# A nanobody against a DUF3168 domain-containing protein

The target is a DUF3168 domain-containing protein from Lactobacillaceae.

Target sequence: MPDQELFDRLYQLAQQLGYRVYDHLPMESEPVDYPFVVISDVTLVPATYKDSLGGHFTIDLHVWASGDNRYLVAQIINGLSRLGRGLFLTPHFRFQGRPGANQQQILVDQSVPDTVLMHGVLTLTYDLC

Starting nanobody, numbered sequentially along the chain: QVQLVESGGGLVRPGGSLRLSCAASGSISRFDVMGWYRQAPGKQRELVARIKFVGITDYADSVKGRFTISRDNAKNAVYLQMNSLKPEDTAVYYCNAKGPGRRGQEYWGQGTQVTVSS

Modelled complex:
Amino acid sequence: MPDQELFDRLYQLAQQLGYRVYDHLPMESEPVDYPFVVISDVTLVPATYKDSLGGHFTIDLHVWASGDNRYLVAQIINGLSRLGRGLFLTPHFRFQGRPGANQQQILVDQSVPDTVLMHGVLTLTYDLC
Amino acid sequence: QVQLVESGGGLVRPGGSLRLSCAASGSISRFDVMGWYRQAPGKQRELVARIKFVGITDYADSVKGRFTISRDNAKNAVYLQMNSLKPEDTAVYYCNAKGPGRRGQEYWGQGTQVTVSS
């Protein structure tokens, strides 16, 4: 399945960049070293009438860093964004990155009591070739 | 435990509008995807609209151009503006949210009734 291969390859490449990578939020009982990256499922975005060429695949990469460290999160997002440029190969598929369609947001995360975290999200977009 | 609380349902005449709201409460409220599903009597639950953290949206064909989904990430809330309502939109509308990651936890609200009738 192209979505599975895209996920697996992005997971591998993010680890090769030196990041601590998960496919889920670490459990509350687990020690957490910041920063870390969580990679979400691939989403197929259906074609619109105006697009007519088919849909796009999107995938979210989440970044958490401790404290009010927006700069560190932005640096990690910038590094990860390179994975969404150019030709992207998996064992059975070829994807073309669409960096102009990528999106990002950085927000303060106070969901953990008495703790300030920075939460960044990068969405990468691909066409299946 | 996270709870999703819906509001804004009700009775409305055809052509009318409603705005649904859903807010997360509890100890943790970070979500990758938030959205709305609906279930009419005798039918399967179906996706209405969903929205990713960065604002990418997906709509069922039957509601495109009439419904608009939005979210407020600071409040962990999702909204559905429903315009040009039709009797076929009558259903229980459920808020849905999924935590970050492939195996992120999925949560459902209790549902809010929307009835479109003369």

All structures and binding outcomes here are computed predictions, not measurements.

## Round 1: S27W, I28K and V54T

Together, S27W, I28K and V54T are predicted to strengthen binding, and this design replaces the start as the reference. The binder's Ser27 and Ile28 only graze target Ser111. Trp27 instead lies against target Met27, Glu28 and Val112, while Lys28 meets Leu25 and Val112 and hydrogen-bonds to Tyr34. Thr54 gives up valine's close fit against the target's strands. The added loop contacts may outweigh that loss, but no replacement is tested alone.

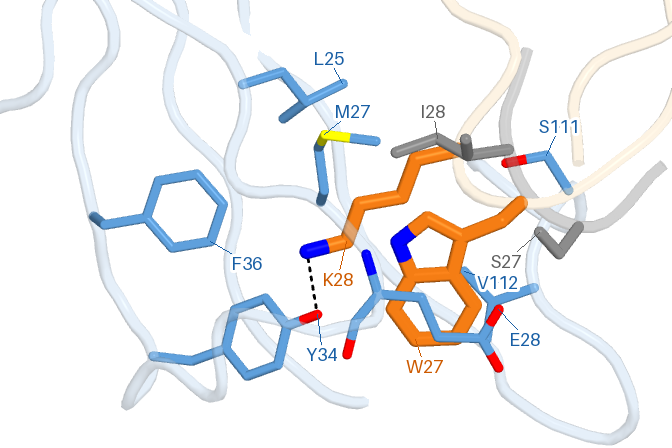
I28K and S27W near target Met27, Tyr34 and Val112, with old side chains gray (overlaid on the new pose), new ones orange and target residues blue. Throughout, dashed lines are the polar contacts of just the one model drawn; the description keeps to bonds found in a majority of the models.

## Round 2: S29Y and Q105P

With S29Y and Q105P, computed binding hardly moves, and the reference stands. Where serine only brushes target Ser111, Tyr29 settles among Leu25, Phe36, Trp64, Val112 and Leu117 and hydrogen-bonds to Tyr34. The binder's Trp27 and Lys28 change some partners, which may offset this gain. Binder position 105 has no lasting contact in either form.

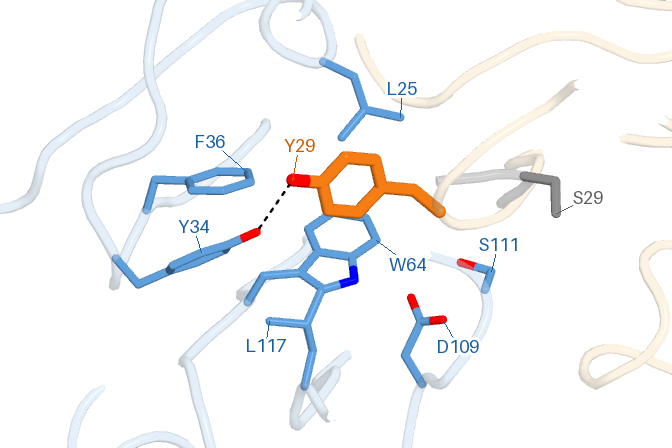
S29Y with target Leu25, Tyr34, Phe36 and Trp64.

## Round 3: G101N

G101N makes the nanobody far less likely to bind, by the model, and is dropped. The backbone of binder Gly101 hydrogen-bonds to target Ser40. The asparagine variant cannot be placed reliably, so its contacts offer no explanation. The CDR3 loop may need glycine's small size or backbone freedom here.

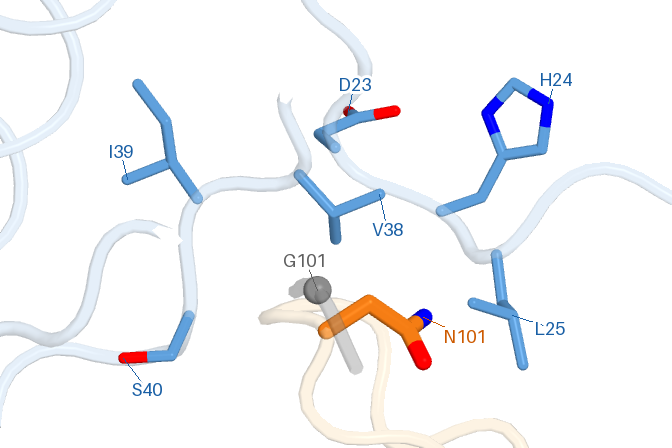
G101N with target Asp23, Val38 and Ser40.

## Round 4: W27Y, S29V and G104S

Computed binding goes down with W27Y, S29V and G104S, so none is kept. The smaller Tyr27 only skims the target loop that tryptophan covers, and binder Lys28 loses its hydrogen bond to target Tyr34. Val29 gains contact with target Leu25 and Trp64, apparently too little to compensate. Ser104 loses glycine's faint contact with target Asp23 and His24.

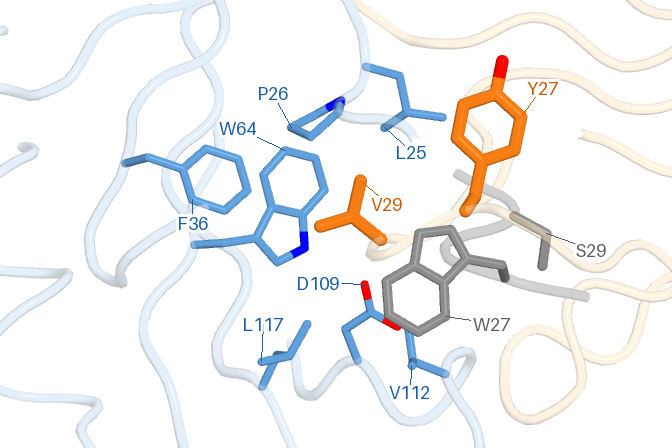
W27Y and S29V with target Leu25, Pro26, Trp64 and Val112.

## Round 5: S29Y, R30G and P100I

Combining S29Y, R30G and P100I raises computed binding and gives a new reference. Tyr29 again fills the hydrophobic pocket around target Trp64, bonding to Tyr34 and, through its backbone, Ser111. Gly30 surrenders arginine's salt bridge to target Asp109 and its contacts with Trp64 and His119. Ile100 loses a backbone bond to target Leu25 but extends proline's nonpolar contacts to Val38 and Trp64. Since Tyr29 brings no net gain in round 2, its surroundings may matter: removing Arg30 could ease crowding at Trp64, or Ile100 could supply the benefit.

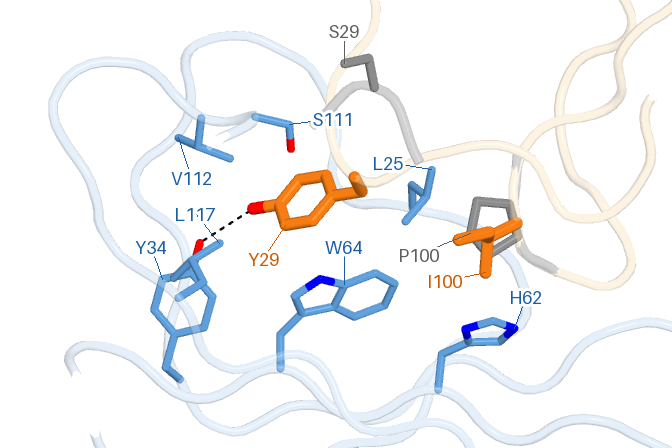
P100I and S29Y with target Leu25, Tyr34, His62 and Trp64.

## Round 6: K28I, Y29S and I100P

The reversions K28I, Y29S and I100P are predicted to weaken binding greatly and are discarded. Ser29 loses the ring's extensive contacts, while Ile28 shifts from target Val112 to Leu25, Trp64 and Leu117. Pro100 touches the same target residues as isoleucine, which makes the missing tyrosine the likeliest cause.

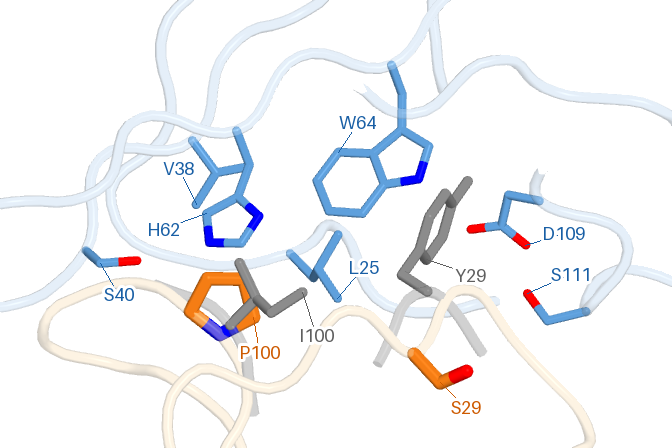
Y29S and I100P with target Leu25, Val38, His62 and Trp64.

## Round 7: K28R

K28R leaves predicted binding about level, and the reference keeps lysine. The side chain trades contact with target Val112 for contact with Glu28. Either long, positive residue seems acceptable beside these loops.

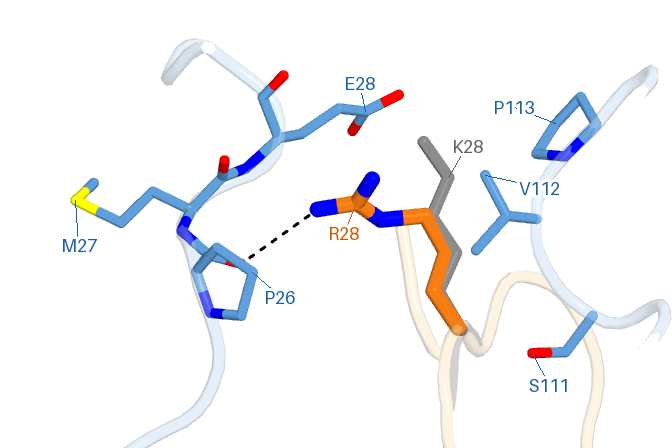
K28R with target Glu28 and Val112.

## Round 8: Y29N, I56T and R102H

A design carrying Y29N, I56T and R102H is less likely to bind, by the model, and is set aside. Of tyrosine's target partners, Asn29 retains only Leu25. His102 preserves arginine's contact with target Phe7 and its backbone bonds, but hydrogen-bonds to Asp41 instead of Gln4. Thr56 loses a marginal contact with target Thr58. The vacated pocket is a plausible cause, though not an isolated one.

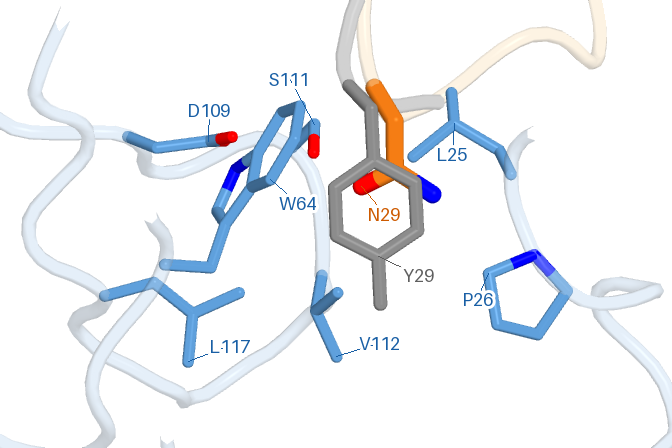
Y29N with target Leu25, Trp64, Val112 and Leu117.

## Round 9: Y29K

Y29K alone lowers computed binding, so tyrosine stays. Lysine still reaches target Leu25, Trp64 and Ser111, but loses Pro26, Phe36, Val112, Leu117 and the bond to Tyr34. A slender, charged chain appears to suit this largely nonpolar pocket less well than a broad ring with a hydroxyl.

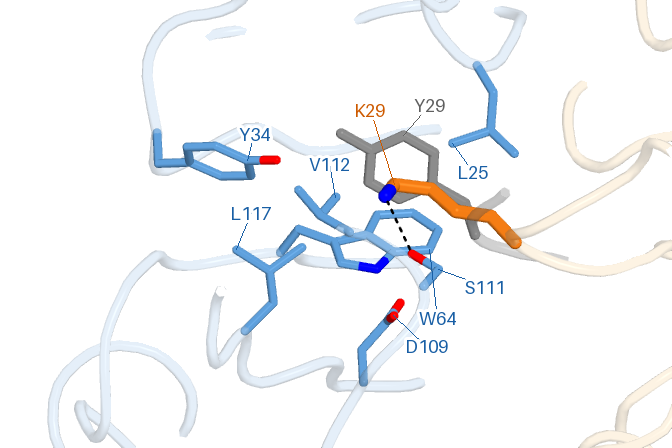
Y29K with target Leu25, Tyr34, Trp64 and Ser111.

## Round 10: K52S

Computed binding goes up with K52S, which joins the reference. Lys52 hydrogen-bonds to target Thr43 and forms a salt bridge with Asp60, whereas serine scarcely reaches Asp60. Binder Arg103 also loses a salt bridge to target Asp23. These losses do not explain the gain; perhaps confining and desolvating the lysine costs more than its bonds repay.

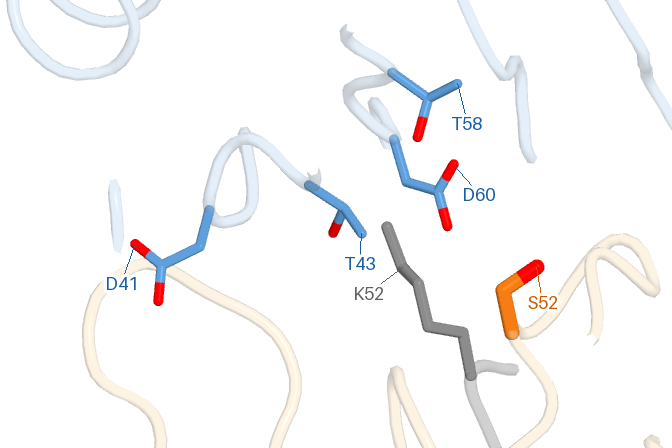
K52S with target Thr43, Thr58 and Asp60.

## Round 11: K28R and V33A

The pair K28R and V33A makes binding more likely, by the model, and both are carried forward. Arg28 rests against target Glu28, where lysine by now has only glancing contacts. Binder position 33 makes no stable contact before or after, but Gly101 gains a backbone bond to target Asp41. As K28R is neutral in round 7, Ala33 may help indirectly, although the reference has changed since then.

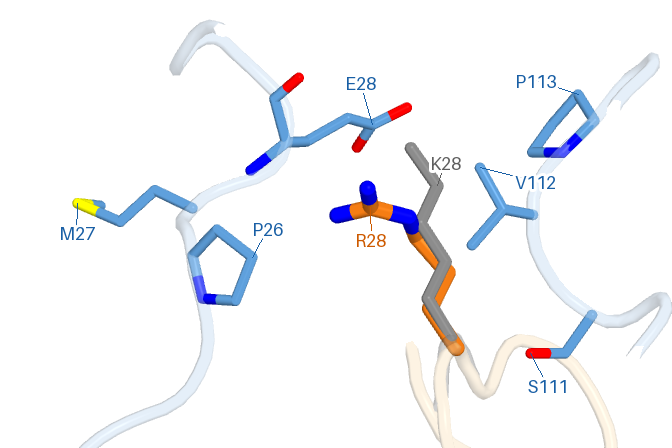
K28R with target Pro26, Glu28 and Pro113.

## Round 12: R102P

R102P is predicted to weaken binding sharply and is not kept. Proline stays against target Phe7 and Asp23, but lacks both the charge for arginine's salt bridge to Asp8 and a backbone NH. The backbone bond to Asp23 disappears, as do binder Gly101's bonds to target Ser40 and Asp41 and binder Asp32's bond to Ser40. This suggests a disturbance extending beyond one side chain.

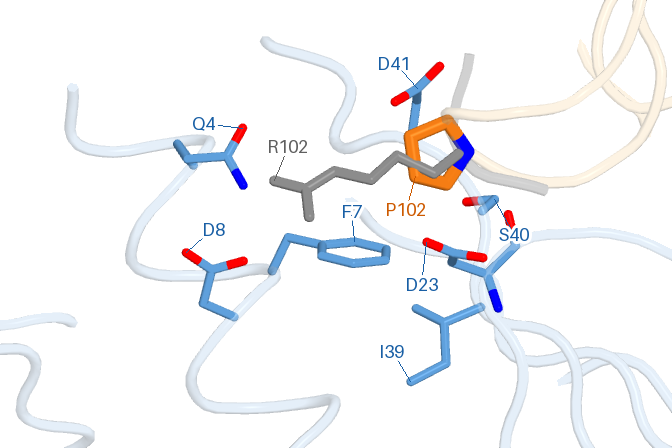
R102P with target Phe7, Asp8, Asp23 and Ser40.

## Round 13: F53Y and R102K

With F53Y and R102K, computed binding falls, and the reference holds. Tyr53 keeps phenylalanine's partners and adds hydrogen bonds to target Gln105 and His119. Lys102 pairs with target Asp41 instead of Asp8, while the binder's Lys98, Gly101 and Arg103 lose their bonds to Asp41. That rearrangement may be responsible, though a cost from burying the new hydroxyl cannot be excluded.

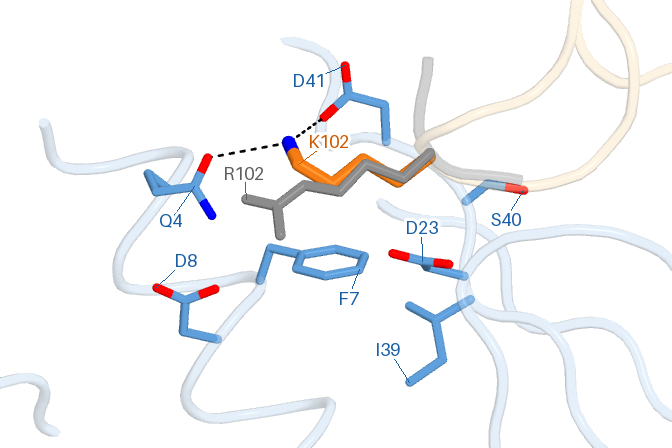
R102K with target Gln4, Phe7, Asp8 and Asp41.

## Round 14: Y29K and I56H

Y29K with I56H sends computed binding far down, and neither is retained. Lys29 now touches only target Ser111, abandoning tyrosine's pocket. His56 loses isoleucine's light contacts with target Thr58 and Thr123, and binder Asp32 no longer bonds to target His62. The direction agrees with round 9; the larger drop could reflect His56 or the changed reference.

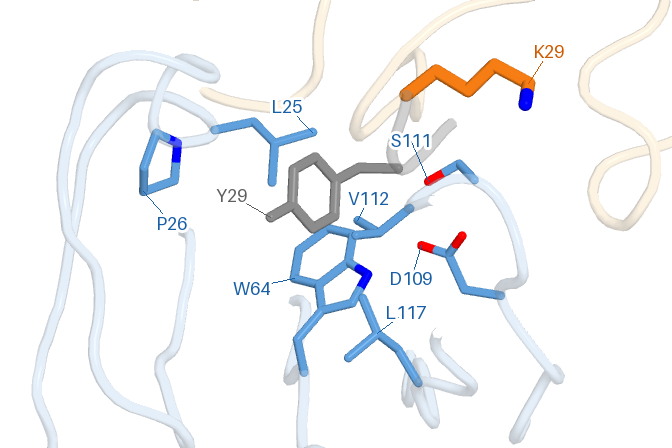
Y29K with target Leu25, Trp64, Ser111 and Val112.

## Round 15: F53L, G101Q and R103N

By the model, F53L, G101Q and R103N leave the nanobody much less likely to bind, so the reference is unchanged. Leu53 keeps target Leu107 and Val121 but loses the ring's contacts with His62 and His119. Gln101 reaches target His24 and Leu25 but loses the backbone bond to Asp41, whereas Asn103 preserves its own. Binder Tyr29 also loses its bond to target Tyr34. Crowding at position 101 would fit round 3, but the replacements cannot be separated.

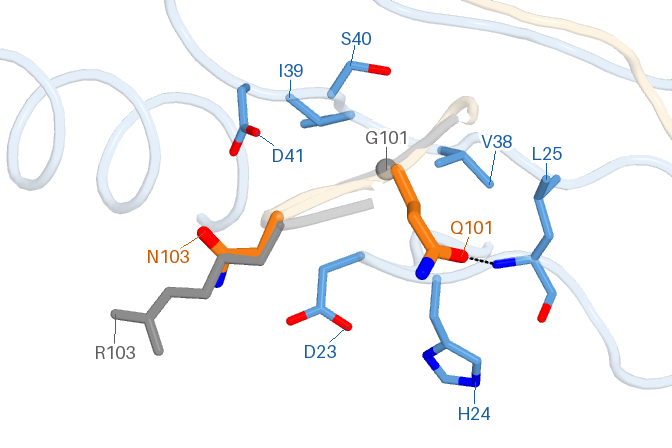
G101Q and R103N with target His24, Leu25, Ser40 and Asp41.

## What the target wants from a binder

The best design is the reference from round 11, predicted to be far more likely to bind than the start. It carries S27W, I28R, S29Y, R30G, V33A, K52S, V54T and P100I.

Final sequence: QVQLVESGGGLVRPGGSLRLSCAASGWRYGFDAMGWYRQAPGKQRELVARISFTGITDYADSVKGRFTISRDNAKNAVYLQMNSLKPEDTAVYYCNAKGIGRRGQEYWGQGTQVTVSS

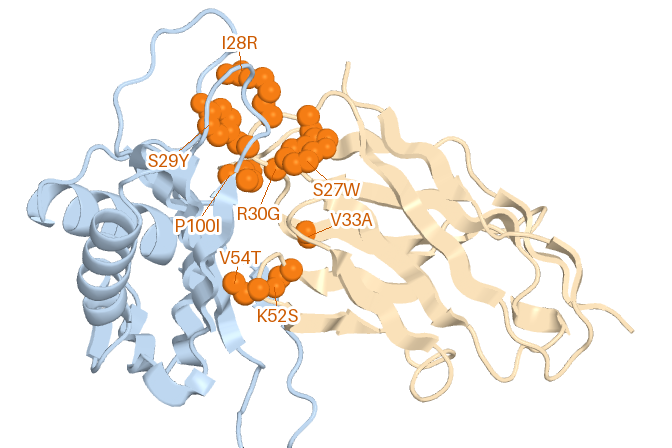
The final complex, with the target pale blue, the binder pale orange and side chains that differ from the start as orange spheres.

The predictions favor covering the target's hydrophobic patch around Leu25 and Trp64 with tyrosine at binder position 29, accompanied by Gly30 and Ile100. Nearby, they accept Trp27 and either lysine or arginine at 28. On the target's strands, the favored design lays Phe53 against His62, Leu107, His119 and Val121, with hydrogen bonds from binder Asp32 and Thr54 alongside. Small residues do well at 52 and, less certainly, 33.

In CDR3, the predictions favor Gly101, whose backbone bonds to target Ser40 and Asp41, and Arg102, which reaches target Phe7, Asp8 and Asp23. They disfavor lysine at 29 and proline at 102, and probably also small polar residues at 29 and bulkier residues at 101. Extra polar contacts alone are a poor guide, since computed binding rises when Lys52 and its salt bridge are removed.